# Fitting a nanobody to a rhodanese-related sulfurtransferase

An arginine on a helix of the target, a rhodanese-related sulfurtransferase from Aerococcaceae, meets all three binding loops (CDRs) of the starting nanobody. The structures and binding effects described here are computed, not measured.

Target sequence: MEATISIQELYQKTQEGPLNIIDVRSKEEYGEGHIPGSKNLPLNELPKKYTTLSPHEDYYLVCHSSGRSKRAYQFLSKMNYNVTYATTGVPSWPGSLATD

Starting nanobody: QVQLQESGGGLVQAGGSLRLSCAASGNTSSIILMGWYRQAPGKEREFVASILLFRVTLYADSVKGRFTISRDNAKNTVYLQMNSLKPEDTAVYYCAVEIDSPESRGGEPDYWGQGTQVTVSS

Folding the sequences together gives this model.
């Protein structure tokens, strides 16, 4: 059974405290606008960089829709990370987006 | 553009084995997933096996333990070794890839091969 979250629920959780949100879109997409406080880890870089994440923390995965996030979820779950992915993407974010 | 060329299909008796190959060409550097789907007459196309990010193998429950997906060192060719074949494995097998690009629709294959027929006789 896959661990999923709606973008609306994710937004509500960010209002309750800081979350580890990983944006698996390209560097270019992330630079055009992203969820404030999220970190960029493009999907094609996961095999090389996933060990920079802590297996003891919970991560929420987002992308443009849900496709790339689901692929990141499958990869990271196989590697025993605690991950949940959003069923929609950054364009559905209810709040303002950052460019920093 | 990615082009996919399947080979290795054919007729085999139940209990037998076949090995399918799929060679990718074109702009292969953006490929994040290569794999196999199949479609039997009158049924929906279904997932069989894939390799995600050149490392994680994924299998449909119906083929676990019988089918093995692998790739060559150049990462442009994937293979499906099909052992202990059953009549219910009869289908057209399609190679498929997903790419990591802004144009991707996410979660579904972006390019498909033309398919290769596998027929398992009883």
């Amino acid at each position: 059974m896959e661990a999923t979250i709606s973008i609306q629920e994710l937004y509500q959780k960010t209002q309750e405290g800081p979350l580890n949100i990983i944006d698996v879109r390209s560097k270019e997409e992330y630079g055009e606008g992203h969820i404030p406080g999220s970190k960029n880890l493009p999907l094609n870089e996961l095999p090389k960089k996933y060990t920079t994440l802590s297996p003891h923390e919970d991560y929420y995965l987002v992308c443009h829709s849900s496709g790339r996030s689901k692929r990141a979820y499958q990869f990271l779950s196989k590697m025993n990370y605690n991950v949940t992915y959003a069923t929609t993407g950054v364009p559905s974010w209810p709040g303002s987006l950052a460019t920093d | 553009q990615v082009q996919l060329q399947e080979s290795g299909g054919g007729l085999v008796q139940a209990g037998g084995s076949l090995r399918l190959s799929c060679a990718a060409s074109g702009n292969t550097s953006s490929i994040i997933l290569m794999g196999w789907y199949r479609q039997a007459p009158g049924k929906e196309r279904e997932f069989v096996a894939s390799i995600l990010l050149f490392r994680v193998t994924l299998y449909a429950d119906s083929v676990k333990g019988r089918f093995t997906i692998s790739r060559d060192n150049a990462k442009n060719t994937v293979y499906l070794q099909m052992n202990s074949l059953k009549p219910e494995d009869t289908a057209v097998y399609y190679c498929a890839v997903e790419i990591d690009s802004p144009e991707s629709r996410g979660g579904e294959p972006d390019y498909w091969g033309q398919g290769t027929q596998v027929t398992v006789s009883s």

That arginine is target R71. Numbering runs sequentially along each chain, without an antibody scheme, and residues belong to the binder unless marked as the target's. The starting nanobody is the first working design.

## I32Y + L52Q

Problem: I32 in CDR1 rests on target L43, and L52 in CDR2 on target R71, Q74 and F75. What do tyrosine and glutamine do here?

Solution: The variant scores far below the working design and has no reliable pose. Glutamine may be too polar or tyrosine too bulky, but their effects cannot be separated.

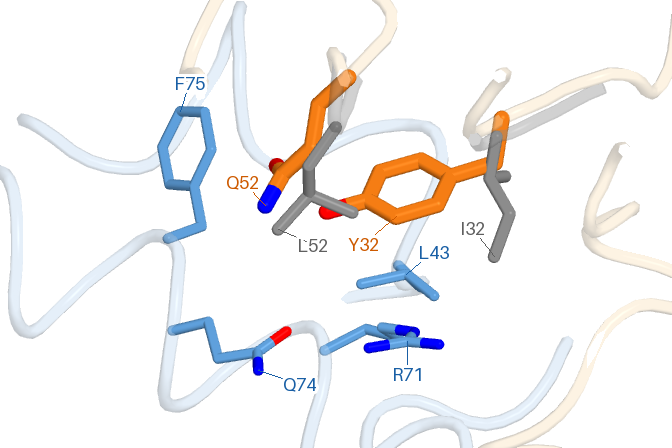
I32Y + L52Q overlaid on the earlier pose, with old side chains gray, new ones orange, and target L43, R71, Q74 and F75 blue. Throughout, dashed lines are the polar contacts of just the one model drawn; the text goes by what most predictions agree on, which may be fewer bonds.

## E98I + D100W + G106Q

Problem: In CDR3, E98 and D100 form salt bridges with target R71 and R68 respectively, while G106 grazes target G67. What follows from replacing all three?

Solution: A much weaker binder is expected, and its placement is uncertain. Removing both acids plausibly leaves the target arginines without countercharges.

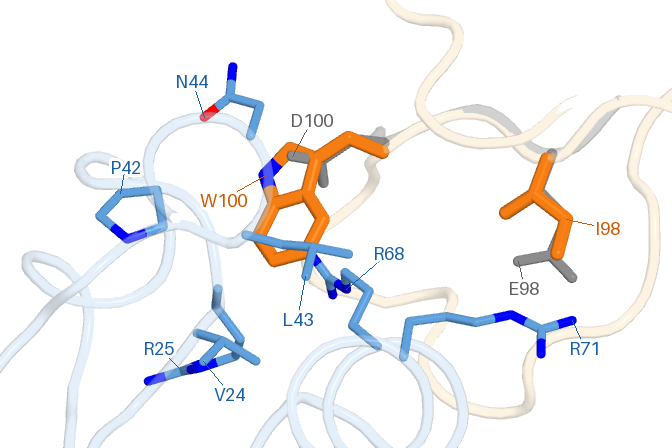
E98I + D100W overlaid on the earlier pose near target L43, N44, R68 and R71.

## L53Y + G107T

Problem: L53 lies against target L43, L46, P47 and F75, and the G107 backbone hydrogen-bonds to target R71. How do tyrosine and threonine compare?

Solution: They score below the working design. Y53 hydrogen-bonds to the backbone of target N44, and F54 and T57 gain contacts. However, T107 has no steady partner, and L52 leaves target Q74 and F75, losses that may outweigh the gains.

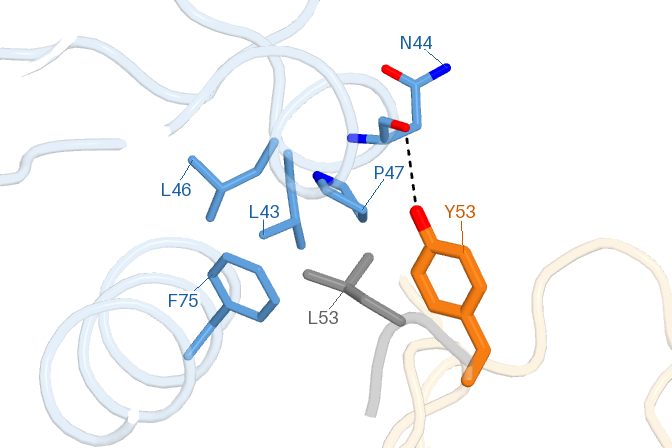
L53Y among target L43, N44, L46, P47 and F75.

## I32Y + V56I + L58N

Problem: I32 contacts target L43, V56 contacts target F75 and K78, and L58 brushes target Q74. How do two larger residues and an amide fare?

Solution: Predicted binding is far weaker, with no dependable pose. Both variants containing I32Y fare badly, which casts suspicion on it without isolating it.

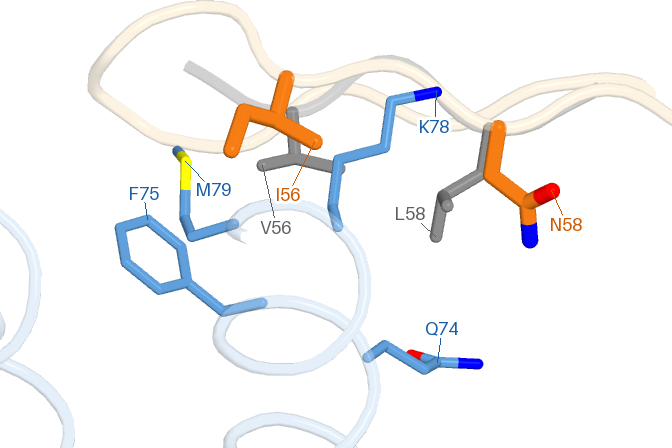
V56I + L58N overlaid on the earlier pose beside target Q74, F75, K78 and M79.

## I32G + L33A + R55S

Problem: I32 meets target L43, L33 meets target R71, and R55 lies on target F75 and M79. What happens when all three shrink?

Solution: The variant scores far below the working design and cannot be placed reliably. Too much packing surface probably disappears at once.

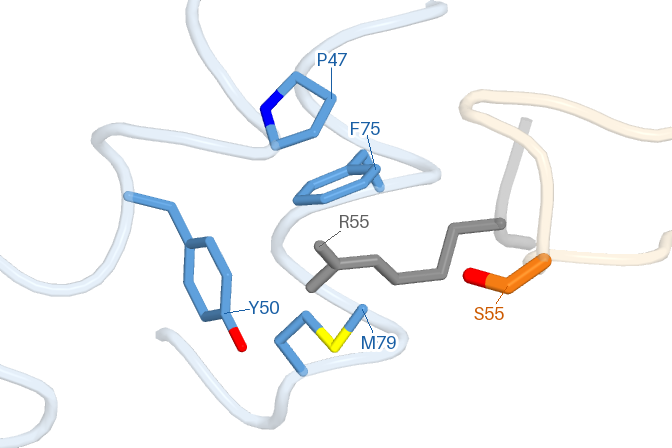
R55S overlaid on the earlier pose near target P47, Y50, F75 and M79.

## L52E + T57W + D100Y

Problem: L52 sits on target R71, Q74 and F75, T57 has no steady partner, and D100 pairs with target R68. What do an acid and two aromatics bring?

Solution: This is expected to be a far weaker binder. No clear pose emerges, though burying a charge beside target F75 is a plausible cost.

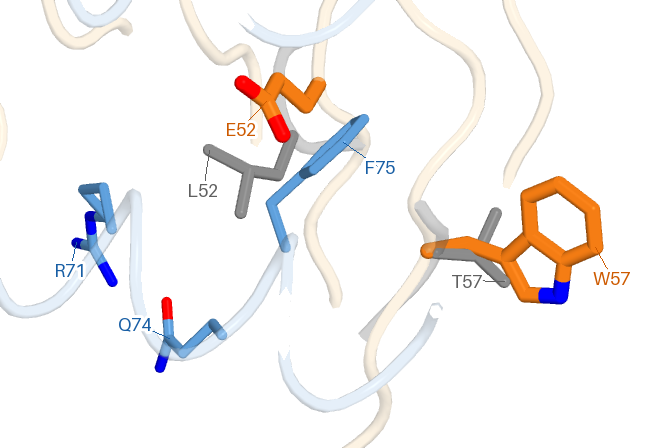
L52E + T57W overlaid on the earlier pose by target R71, Q74 and F75.

## R55I + G107N

Problem: R55 in CDR2 leans on target F75 and M79, and the G107 backbone bonds to target R71. How do isoleucine and asparagine fare?

Solution: The variant scores above the working design and replaces it. I55 packs against target P47 and F75, a nonpolar surface that likely suits it better than a charged residue. N107 only skims target K70 and R71, but G106 takes over the backbone bond, and P102 reaches target H64 and R68. Either mutation could supply the gain.

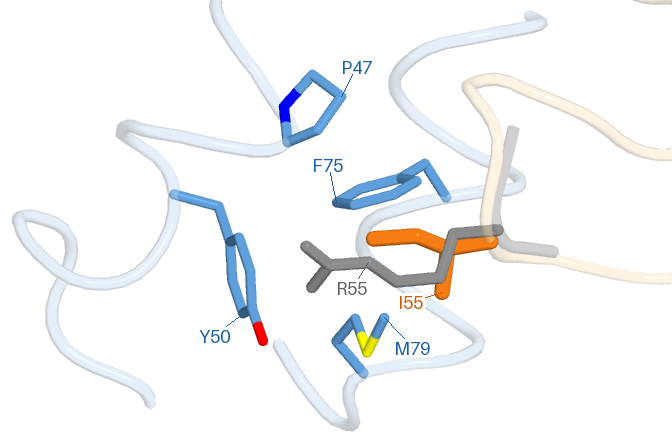
R55I beside target P47, Y50, F75 and M79.

## I32N + L33V + D100P

Problem: I32 and L33 touch target L43 and R71 respectively, and D100 pairs with target R68. What changes with asparagine, valine and proline?

Solution: A weaker binder is expected. V33 keeps its contact, but N32 and P100 hardly reach the old partners, and P102 leaves target R68. Thinner packing and the missing salt bridge may both contribute.

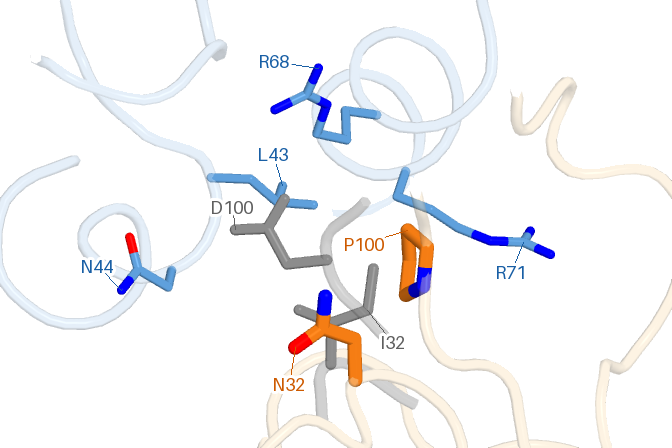
I32N + D100P with target L43, N44, R68 and R71.

## I32L + L53F + D100Y

Problem: I32 and L53 share target L43, L53 also meets target L46, P47 and F75, and D100 pairs with target R68. What do leucine and two rings offer?

Solution: Together they score higher and enter the working design. L32 spans target L43 and R71, F53 covers target L43, P47 and F75, and Y100 lies on target L43 and N44. L58 also settles on target Q74. Enclosing target L43 may repay the loss of the salt bridge and of the contacts made by P102 and G106.

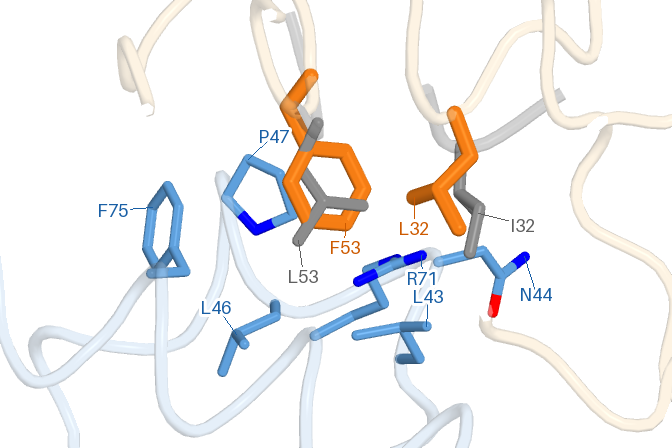
I32L + L53F around target L43, P47, R71 and F75.

## S30D + L33M + S104M

Problem: L33 rests on target R71, while S30 in CDR1 and S104 in CDR3 lack steady contacts. What do an aspartate and two methionines do?

Solution: The variant is expected to be a stronger binder, and all three mutations carry forward. M33 stays on target R71, M104 reaches target R68, and D30 remains unengaged. R105 gains a salt bridge to target E29 and a backbone hydrogen bond to target S65, while L58 meets target K78. Flexible methionines may fit well along arginine's hydrocarbon stem, though no mutation is tested alone.

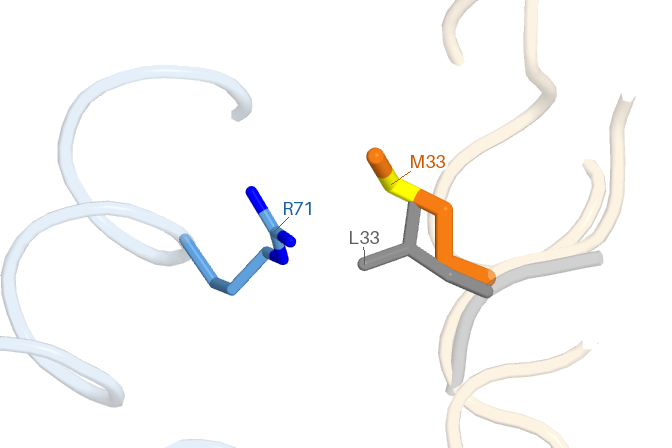
L33M against target R71.

## L32E + R105Q

Problem: L32 spans target L43 and R71. R105 bonds with target E29, H64 and S65, close to the like charge of target R68. How do glutamate and glutamine compare?

Solution: They score far below the working design. E32 makes only glancing contact, Q105 bonds just to target S65, and L52, L58 and Y100 each lose packing. A charge beside nonpolar target L43 may unsettle the wider interface.

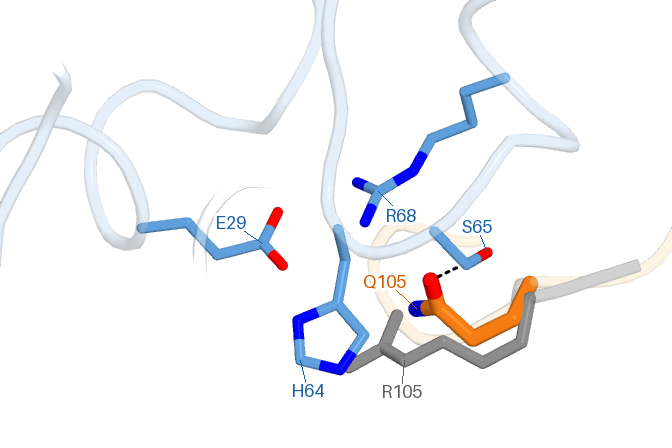
R105Q near target E29, H64, S65 and R68.

## L32W + L58S + Y100S

Problem: L32 touches target L43 and R71, L58 touches target Q74 and K78, and Y100 covers target L43 and N44. What if the first grows and the others shrink?

Solution: Much weaker binding is predicted. W32 reaches target L43, N44 and R68, but the serines make little contact, and T57 and P102 lose backbone hydrogen bonds. The large ring apparently cannot replace what is lost.

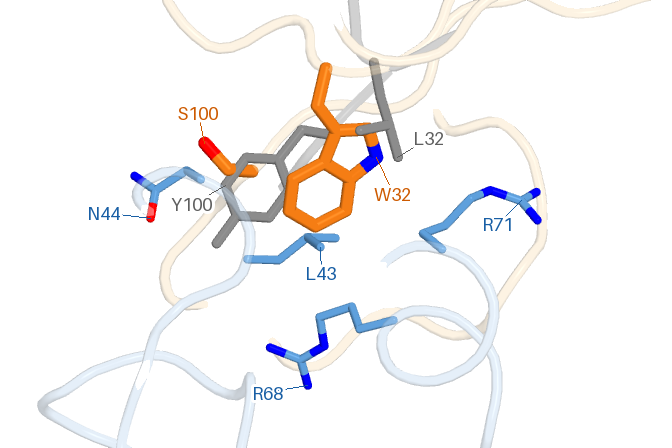
L32W + Y100S with target L43, N44, R68 and R71.

## M33L + E98D + N107H

Problem: M33 packs against target R71 and E98 pairs with it, while N107 now packs and hydrogen-bonds with target G67 and R71. How do leucine, aspartate and histidine fare?

Solution: The variant scores far below the working design. L33 and D98 keep their contacts, but H107 merely grazes target G67, and L32, L58 and R105 each lose an interaction. A shorter acid beside altered neighbors might shift the fit around target R71.

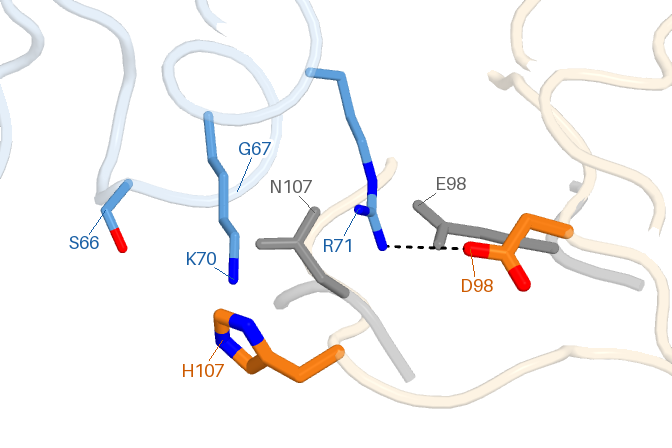
E98D + N107H by target S66, G67, K70 and R71.

## R105N + N107S

Problem: R105 engages target E29, H64 and S65, and N107 engages target G67 and R71. What do smaller polar residues do in this stretch of CDR3?

Solution: The variant scores about level with the working design, which stays. N105 keeps only the backbone bond to target S65, and S107 brushes target R71. M104 gains a backbone bond to target R68, and E103 meets the like-charged target E29. The lost contacts seem dispensable or compensated.

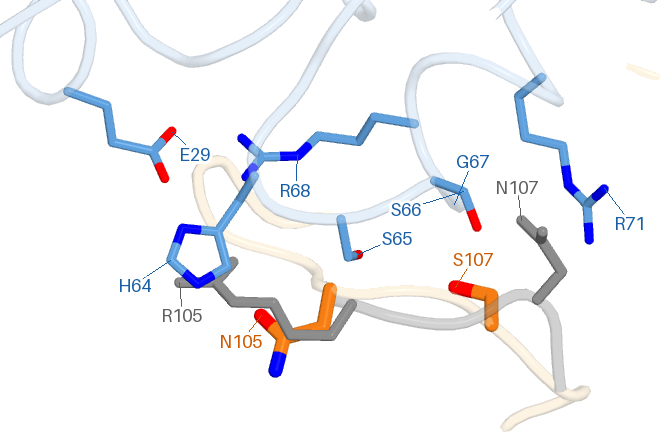
R105N + N107S near target E29, H64, S65, G67 and R71.

## L32A + F53L + Y100V

Problem: L32, F53 and Y100 surround target L43 and between them touch target N44, P47, R71 and F75. What happens with smaller nonpolar residues?

Solution: Predicted binding is essentially unchanged, and the working design is kept. A32 loses contact, and the salt bridge to target E29 goes, but L53 and V100 still cover target L43. New packing by I55 and V56 on target M79 may help compensate.

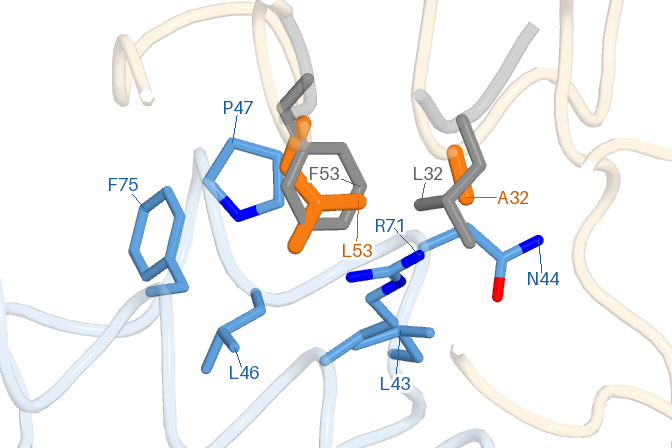
L32A + F53L among target L43, L46, P47, R71 and F75.

## L32I + L52Y + T57N

Problem: L32 meets target L43 and R71, L52 meets target R71, Q74 and F75, and the T57 backbone bonds to target K78. How do isoleucine, tyrosine and asparagine compare?

Solution: A far weaker binder is expected, without a trustworthy pose. Earlier designs accommodate I32, so crowding by Y52 is a likelier cause, although T57N may contribute.

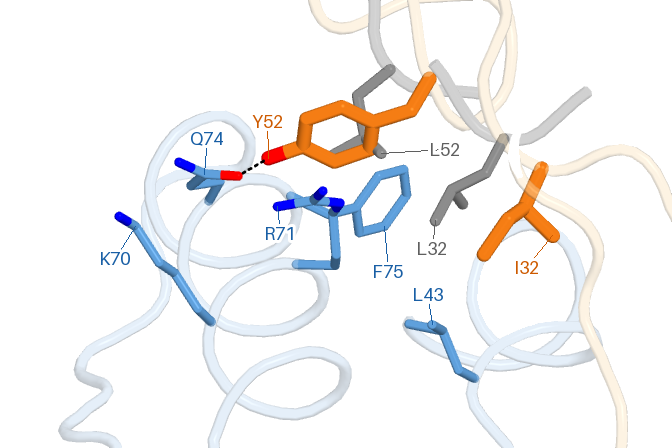
L32I + L52Y overlaid on the earlier pose near target L43, R71, Q74 and F75.

## F53V + I55L + S101T

Problem: F53 covers target L43, P47 and F75, I55 touches target F75, and S101 has no steady partner. What follows from reshaping them while keeping similar polarity?

Solution: The variant scores far below the working design, and its pose is unresolved. Valine may be too short for a patch that leucine and phenylalanine both reach.

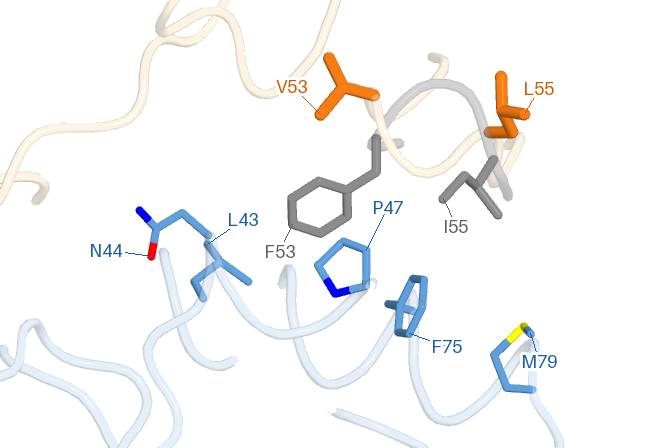
F53V + I55L overlaid on the earlier pose by target L43, P47, F75 and M79.

## L32D + F53L

Problem: L32 lies on target L43 and R71, and F53 on target L43, P47 and F75. What do aspartate and leucine do here?

Solution: Expected binding is far weaker, with no reliable placement. Since L53 is tolerated in other designs, D32 is the likelier cause. As with E32, a carboxylate probably suits target L43 poorly, despite the nearby arginine.

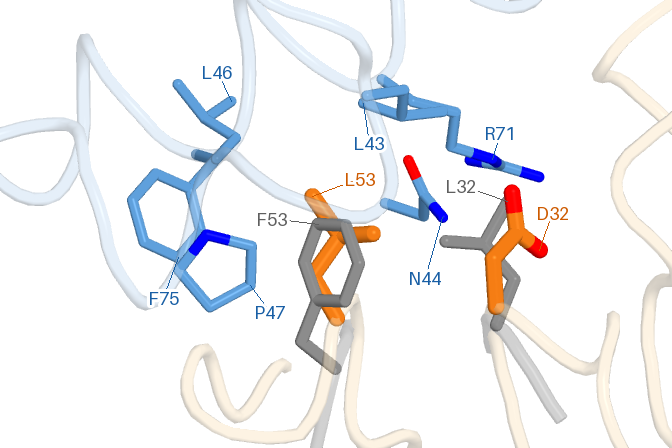
L32D + F53L overlaid on the earlier pose near target L43, P47, R71 and F75.

## Y100R + S101I + N107R

Problem: Y100 covers target L43 and N44, S101 is unengaged, and N107 holds target G67 and R71. How does CDR3 fare with two more arginines and an isoleucine?

Solution: The variant scores far below the working design. R100 touches only target N44, I101 skims target R68, R107 finds no steady partner, and R105 leaves target E29 and H64. Repulsion from target R68 and R71 may displace the loop.

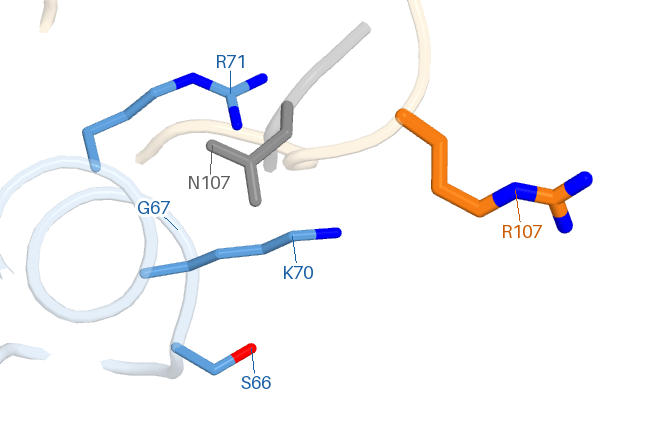
N107R beside target S66, G67, K70 and R71.

## The resulting design

The best design combines R55I + G107N, I32L + L53F + D100Y, and S30D + L33M + S104M. It scores far above the starting nanobody, and its interface is predicted with confidence.

Final sequence: QVQLQESGGGLVQAGGSLRLSCAASGNTSDILMMGWYRQAPGKEREFVASILFFIVTLYADSVKGRFTISRDNAKNTVYLQMNSLKPEDTAVYYCAVEIYSPEMRGNEPDYWGQGTQVTVSS

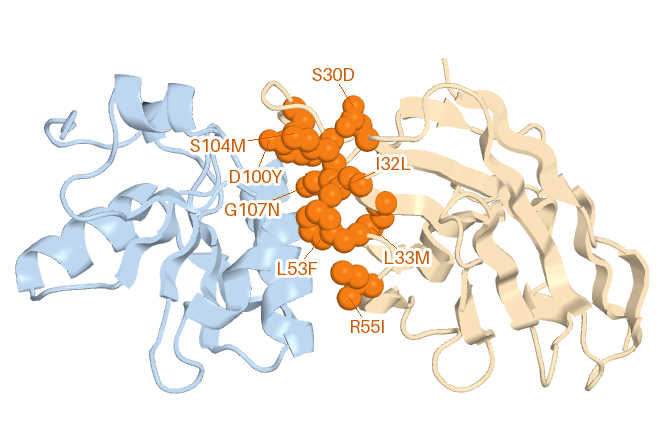
The final complex, with the target pale blue, the binder pale orange, and side chains that differ from the start as orange spheres.

## What this target wants

The predictions favor nonpolar cover over target L43, P47 and F75: leucine at binder position 52, phenylalanine or leucine at 53, and aliphatic residues at 32, 55 and 56. Y100 extends that cover, although valine serves in one combination, and L58 reaches target Q74 and K78.

Around target R68 and R71, they favor keeping the E98 salt bridge and laying flexible, nonpolar M33 and M104 against the arginines. Binder positions 105 and 107 accept smaller polar residues, so a residue rich in contacts is not necessarily essential.

The predictions disfavor acids at binder position 32, polar or bulky replacements for L52, tyrosine or valine at 53, and extra arginines in CDR3. Because every variant combines mutations, each of these preferences remains an inference.